The target is a RES domain-containing protein from Pseudomonadota, or possibly one domain of it. Its binding site combines helical and loop surfaces, with exposed aromatic side chains alongside positively charged arginines.

Target sequence: MVFRPDAATRVYRIVHSRFPPFDGSGTYQWGSRWVSPGRQVVHAADTYALAVLENLVHWQTNVLPSALVCVEATIPAEMQQEQVDDIDPRALGSLDLAATRAHGDDWYDRRRTAVLWVPSAVSPYERNVLFNQAHEDFTMIEVAAPLPAVVDRRLVREPGGGEG

Starting binder, a 76-residue minibinder: QDLYKKLSEEKKEELLKLAVKFKKENAEKNPYSEAFNKSEEEVEKIFKQSPYIDIIMDEIIEVMIAQGKLKEELLQ

All structures and binding effects here are computed, and none is measured. Each candidate is made from the best design so far, called the template, and compared with it.

## Candidate 1

Do methionine in place of Gln1, glutamate in place of Tyr32 and methionine in place of Glu59 weaken or strengthen the binder's predicted grip?

They strengthen it, and this candidate becomes the template. In the binder's third helix, Met59 keeps glutamate's contacts with the target's His16, Trp59 and Pro65 and adds Phe19, plausibly because an uncharged, flexible chain suits these rings. Loop residue Glu32 gives up tyrosine's packing on the target's Gly93 and Ala121 but forms a salt bridge with Arg33, despite the like charge of nearby target Glu54. Met1 gains a backbone hydrogen bond to the target's Arg18. No single mutation can take the credit.

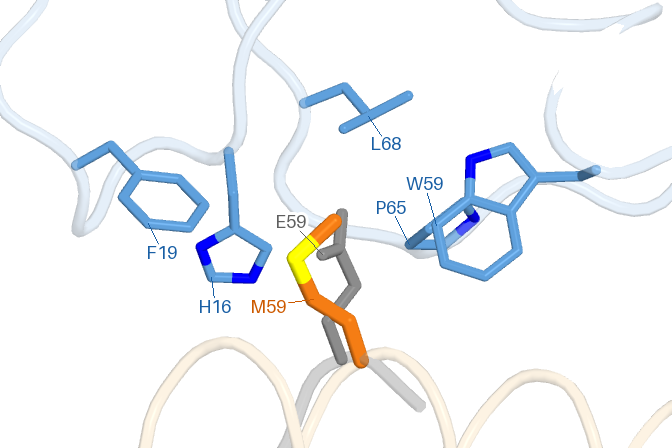
Methionine in place of Glu59 near His16, Phe19, Trp59 and Pro65, with the old side chain gray, the new one orange and target residues blue. Here and below, any dashes link polar atoms that lie close in one sampled model; some don't hold up in repeat predictions, and the text doesn't count them.

## Candidate 2

With valine in place of Lys23, tryptophan in place of Phe47 and proline in place of Gln49, is the binder a weaker or stronger predicted partner?

Weaker, it appears, so the template stays. Lys23 in the first helix and Phe47 in the second both rest against the target's Trp30, and neither replacement does. Valine may be too short and tryptophan too bulky. Proline loses a faint contact with the target's Gln29 and may also strain the second helix.

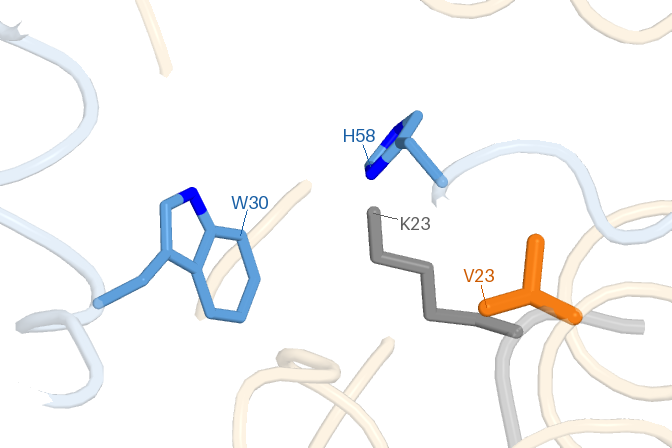
Valine in place of Lys23, with the target's Trp30 and His58.

## Candidate 3

If tyrosine in place of Phe36, glutamate in place of Lys38 and asparagine in place of Ile46 were the only differences from the template, would predicted binding remain the same?

No, it would decrease, and these mutations are dropped. In the binder's loop, Tyr36 loses phenylalanine's contact with the target's Leu97. Lys38 lies against the target's Trp30 and hydrogen-bonds to its backbone, whereas Glu38 only grazes it. Asn46 still touches Trp30 but trades packing on the target's Gln29 for a backbone hydrogen bond. Thinner nonpolar cover here is a likely cost.

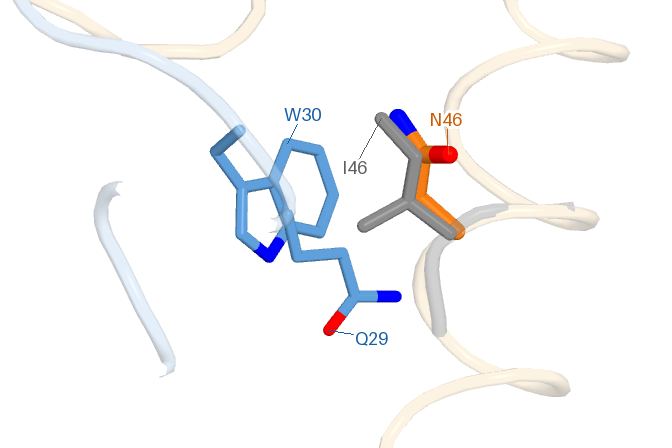
Asparagine in place of Ile46, with the target's Gln29 and Trp30.

## Candidate 4

In the model, do methionine in place of Phe47, glutamine in place of Tyr52 and leucine in place of Asp58 tighten or loosen the complex?

They loosen it greatly, and the template stands. The candidate cannot be placed reliably, so only the old contacts offer clues. Phe47 sits against the target's Trp30, Tyr52 covers its Phe19 and Pro20, and Asp58 forms a salt bridge with its Arg18. Removing two rings and a complementary charge together may leave too little to anchor the binder.

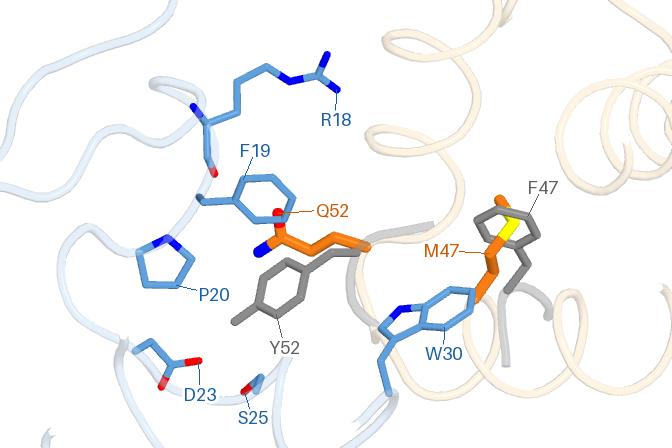
Glutamine in place of Tyr52 and methionine in place of Phe47, overlaid on the template's pose near the target's Phe19, Pro20 and Trp30.

## Candidate 5

For predicted binding, are tyrosine in place of Asn26, glycine in place of Lys38 and tyrosine in place of Asp54 an improvement or a regression?

A regression, so none is kept. Tyr26, in the first helix, touches the target's His58 and Gln60 and hydrogen-bonds to His58, but the backbone bond to Gln60 disappears. Gly38 loses both of lysine's interactions with the target's Trp30, and Tyr54 loses a marginal contact with its Arg18. These losses seem to outweigh the gains.

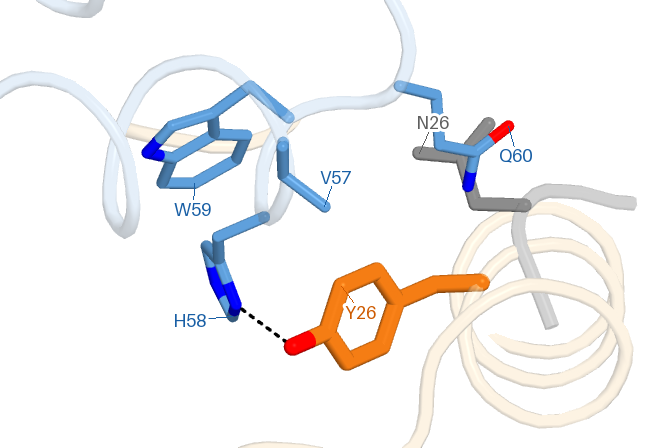
Tyrosine in place of Asn26, with the target's His58 and Gln60.

## Candidate 6

Does valine in place of Ile55 weaken or strengthen the predicted grip?

It strengthens it, giving a new template. Both side chains pack from the third helix against the target's His16, Arg18 and Phe19. Elsewhere, hydrogen bonds from binder Met1 to target Arg18 and from binder Ser50 to target Gln29 vanish, so the contacts do not explain the gain. Valine, one carbon smaller, may simply fit more comfortably.

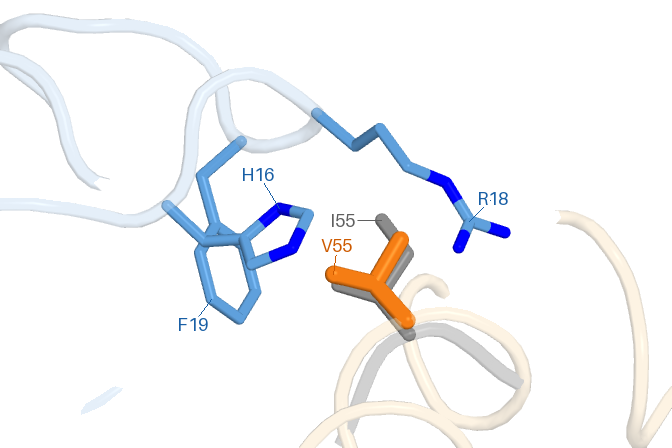
Valine in place of Ile55, with the target's His16, Arg18 and Phe19.

## Candidate 7

Do glutamate in place of Pro31, arginine in place of Ile60 and leucine in place of Ile65 make a weaker or stronger predicted partner?

Weaker, it appears, and the template is unchanged. Ile60 packs from the third helix onto the target's Trp59, which the charged arginine hardly reaches. Glu31 meets the target's Leu95, where proline only brushes Leu97, but neighboring Glu32 stops packing against target Arg33. Losing proline's rigidity may unsettle this loop. Neither residue at position 65 makes a lasting contact.

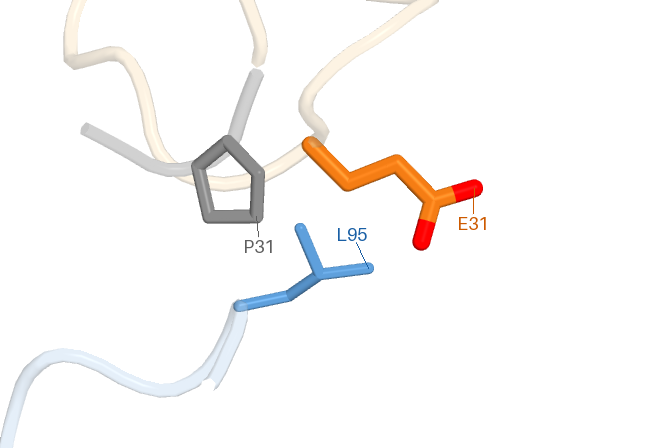
Glutamate in place of Pro31 near the target's Leu95, with the old binder overlaid on the new pose.

## Candidate 8

With leucine in place of Lys23, histidine in place of Asn30 and tyrosine in place of Ala66, would predicted binding remain the same?

No, it would decrease, so the candidate is set aside. His30 packs on the target's Gln60, which asparagine scarcely touches, and Tyr66 adds the target's Pro159 to alanine's contact with target Val63. Leu23, however, loses the target's Trp30, as valine does. Lysine's reach may matter, though the mutations are not separated here.

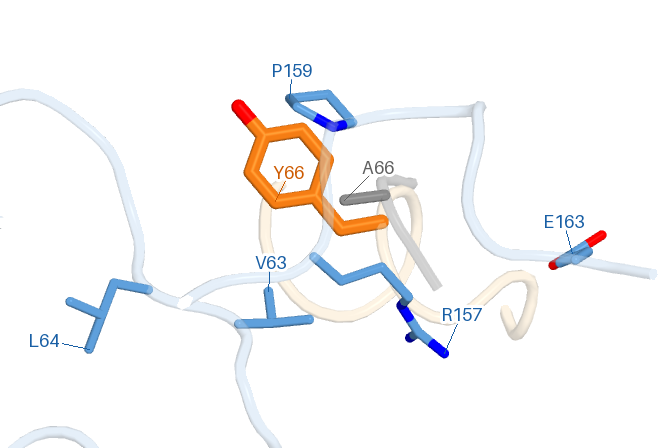
Tyrosine in place of Ala66, with the target's Val63 and Pro159.

## Candidate 9

Do aspartate in place of Asn26, histidine in place of Tyr52 and lysine in place of Val55 tighten or loosen the modelled complex?

They loosen it greatly, and none is carried forward. No dependable pose emerges. In the template, Asn26 makes a backbone hydrogen bond to the target's Gln60, while Tyr52 and Val55 share its Phe19. Histidine offers less nonpolar surface than tyrosine, and lysine would put positive charge beside the target's Arg18. Either could contribute, as could the new charge at position 26.

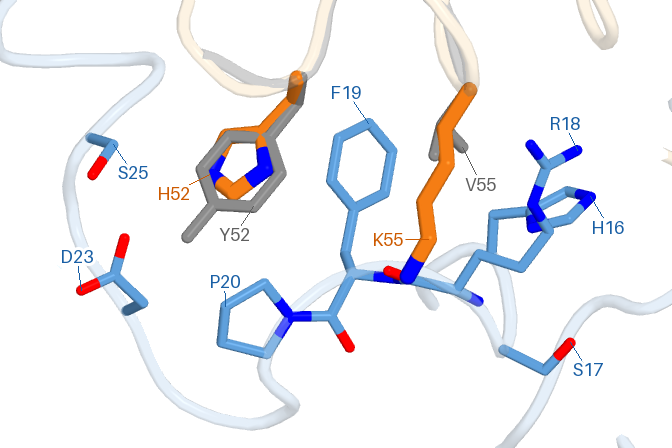
Lysine in place of Val55 and histidine in place of Tyr52, overlaid on the template's pose near the target's His16, Arg18, Phe19 and Pro20.

## Candidate 10

Are leucine in place of Lys23, asparagine in place of Glu32 and glutamate in place of Gln49 a predicted improvement or regression?

A regression, leaving the template as it is. Asn32 still packs on the target's Arg33, but a neutral hydrogen bond replaces the salt bridge. Leu23 again misses the target's Trp30, and Glu49 loses the light touch on its Gln29. Contacts gained elsewhere apparently do not compensate.

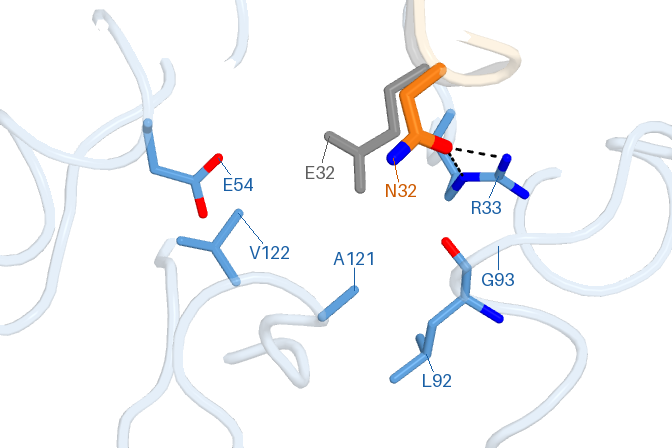
Asparagine in place of Glu32, with the target's Arg33 and Glu54.

## Candidate 11

Does aspartate in place of Glu32 weaken or strengthen the predicted grip?

It weakens it sharply, so Glu32 stays. Aspartate preserves the salt bridge with the target's Arg33 but no longer packs against it. This single mutation suggests that charge alone is insufficient: glutamate's extra carbon probably lets it lie along the arginine while pairing with it.

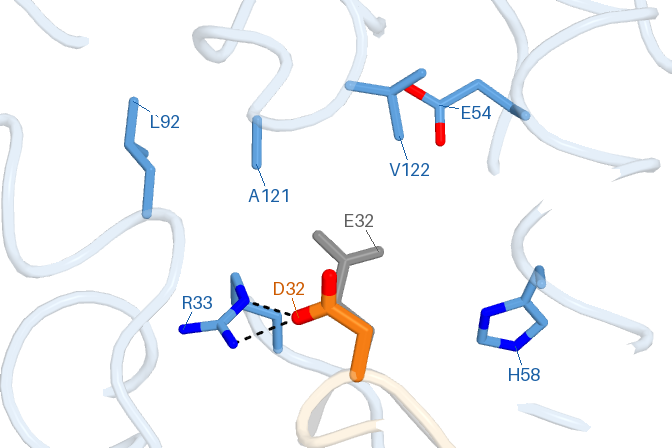
Aspartate in place of Glu32, with the target's Arg33 and Glu54.

## Candidate 12

With threonine in place of Asn26, is the binder a weaker or stronger predicted partner?

Far weaker, it appears, and the mutation is dropped. The model finds no trustworthy arrangement. Asn26 bonds to the target's Gln60 through backbone atoms, so the old contact does not readily explain the result. Threonine branches close to the backbone and may distort this part of the first helix.

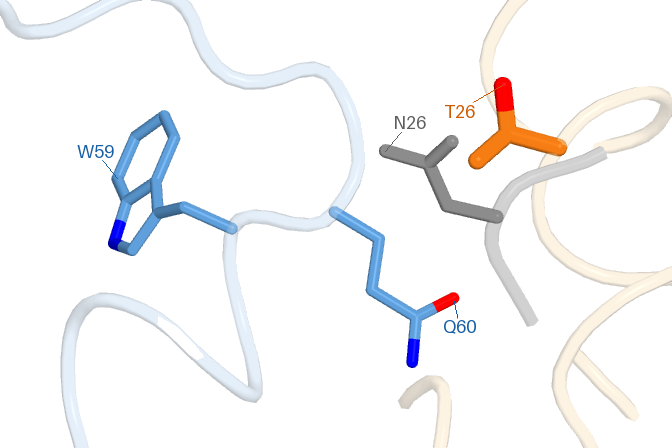
Threonine in place of Asn26, with the target's Trp59 and Gln60.

## Candidate 13

Given leucine in place of Asn26, proline in place of Glu34 and leucine in place of Phe36, would predicted binding remain the same?

No, it would increase, and this candidate becomes the template. Leu26 retains the backbone hydrogen bond to the target's Gln60 and adds packing on Trp59 and Gln60. Pro34 keeps glutamate's contact with the target's Trp30, and Leu36 reaches its Leu95, whereas Phe36 has no stable contact in the preceding template. Binder Pro31 also gains a backbone hydrogen bond to the target's Arg33 and touches Gly93. A stiffer loop and added nonpolar contact may both help, but their shares are unknown.

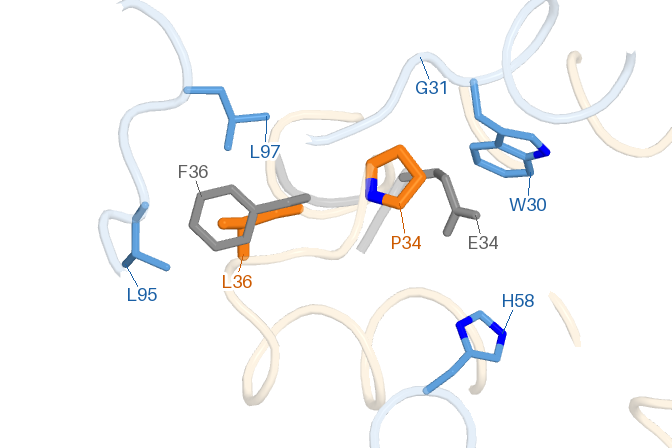
Proline in place of Glu34 and leucine in place of Phe36, with the target's Trp30, Leu95 and Leu97.

## Candidate 14

In the model, does phenylalanine in place of Val55 tighten or loosen the complex?

It loosens it considerably, so Val55 remains. The ring keeps the target's Arg18 and Phe19 but loses His16. Farther along the helix, binder Ile60 leaves target Trp59, and binder Val63 leaves the target's own Val63. The extra bulk seems to shift the helix out of position.

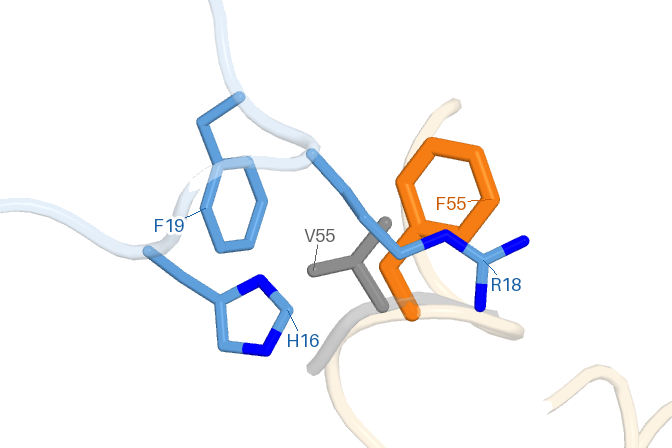
Phenylalanine in place of Val55, with the target's His16, Arg18 and Phe19.

## Candidate 15

For predicted binding, are threonine in place of Val43, methionine in place of Ile60 and isoleucine in place of Val63 an improvement or a regression?

A large regression, and the template holds. Thr43 still touches the target's Trp30, Met60 still touches its Trp59, and Ile63 adds Leu64 to valine's contacts. Binder Gln67, however, loses its hydrogen bond to the target's Trp59 backbone and shifts its packing from target Val63 to Thr61. Crowding, or threonine's polar group beside Trp30, may be responsible, but the contacts hardly explain so large a drop.

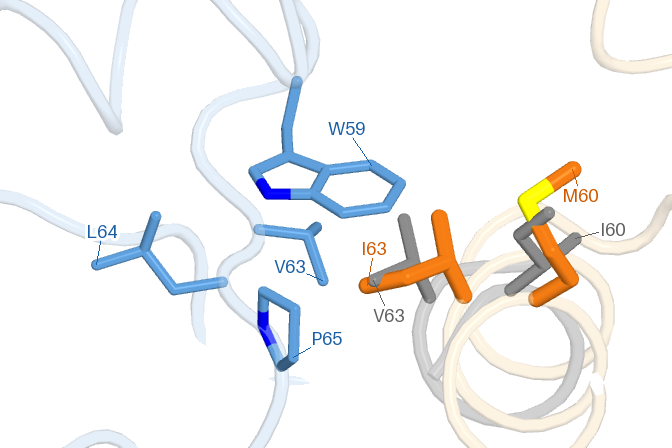
Isoleucine in place of Val63 and methionine in place of Ile60, with the target's Trp59, Val63, Leu64 and Pro65.

## Candidate 16

Does phenylalanine in place of Leu74 weaken or strengthen the predicted grip?

Neither: the grip is essentially unchanged, and the template keeps leucine. This position lies in the binder's tail, where neither side chain makes steady contact with the target.

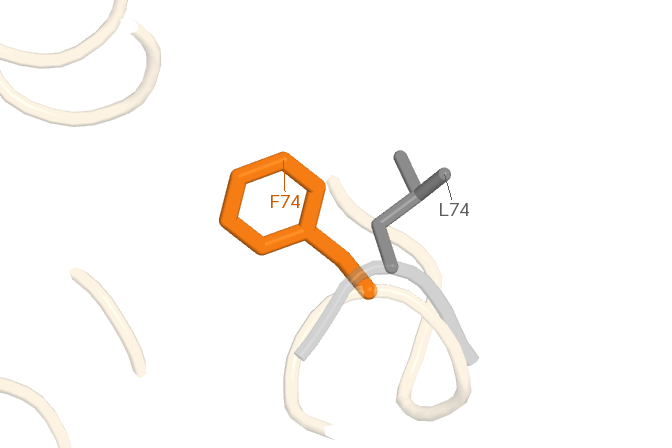
Phenylalanine in place of Leu74, with no target residue close enough to be drawn.

## The resulting design

Candidate 13 is the best overall, with a confidently modelled interface and far better predicted binding than the start. It carries the mutations to Met1, Leu26, Glu32, Pro34, Leu36, Val55 and Met59.

Final sequence: MDLYKKLSEEKKEELLKLAVKFKKELAEKNPESPALNKSEEEVEKIFKQSPYIDVIMDMIIEVMIAQGKLKEELLQ

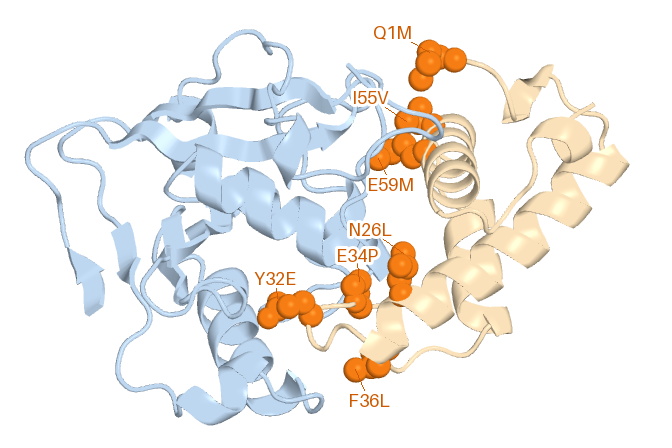
The whole final complex, with the target pale blue, the binder pale orange and side chains that differ from the start as orange spheres.

## What the target wants

The predictions favor close nonpolar packing around the target's aromatic residues. Its Trp30 is covered by the binder's Pro34, Val43, Ile46 and Phe47, together with the long chains of Lys23 and Lys38. Its Phe19 takes Tyr52, a small Val55, Ile56 and Met59, while its Trp59 takes Leu26, Met59, Ile60 and Val63.

Around these patches, the models favor acidic partners for the target's arginines: Asp2 and Asp58 for Arg18, and the longer reach of Glu32 for Arg33. Binder Glu62 and Gln67 supply hydrogen bonds to the target's Ser66 and Thr61, respectively.

The clearest things to avoid, each tested alone, are threonine at binder position 26, aspartate at 32 and phenylalanine at 55. Grouped mutations also suggest keeping the two lysines and the rings at 47 and 52, though their individual contributions to predicted binding remain uncertain.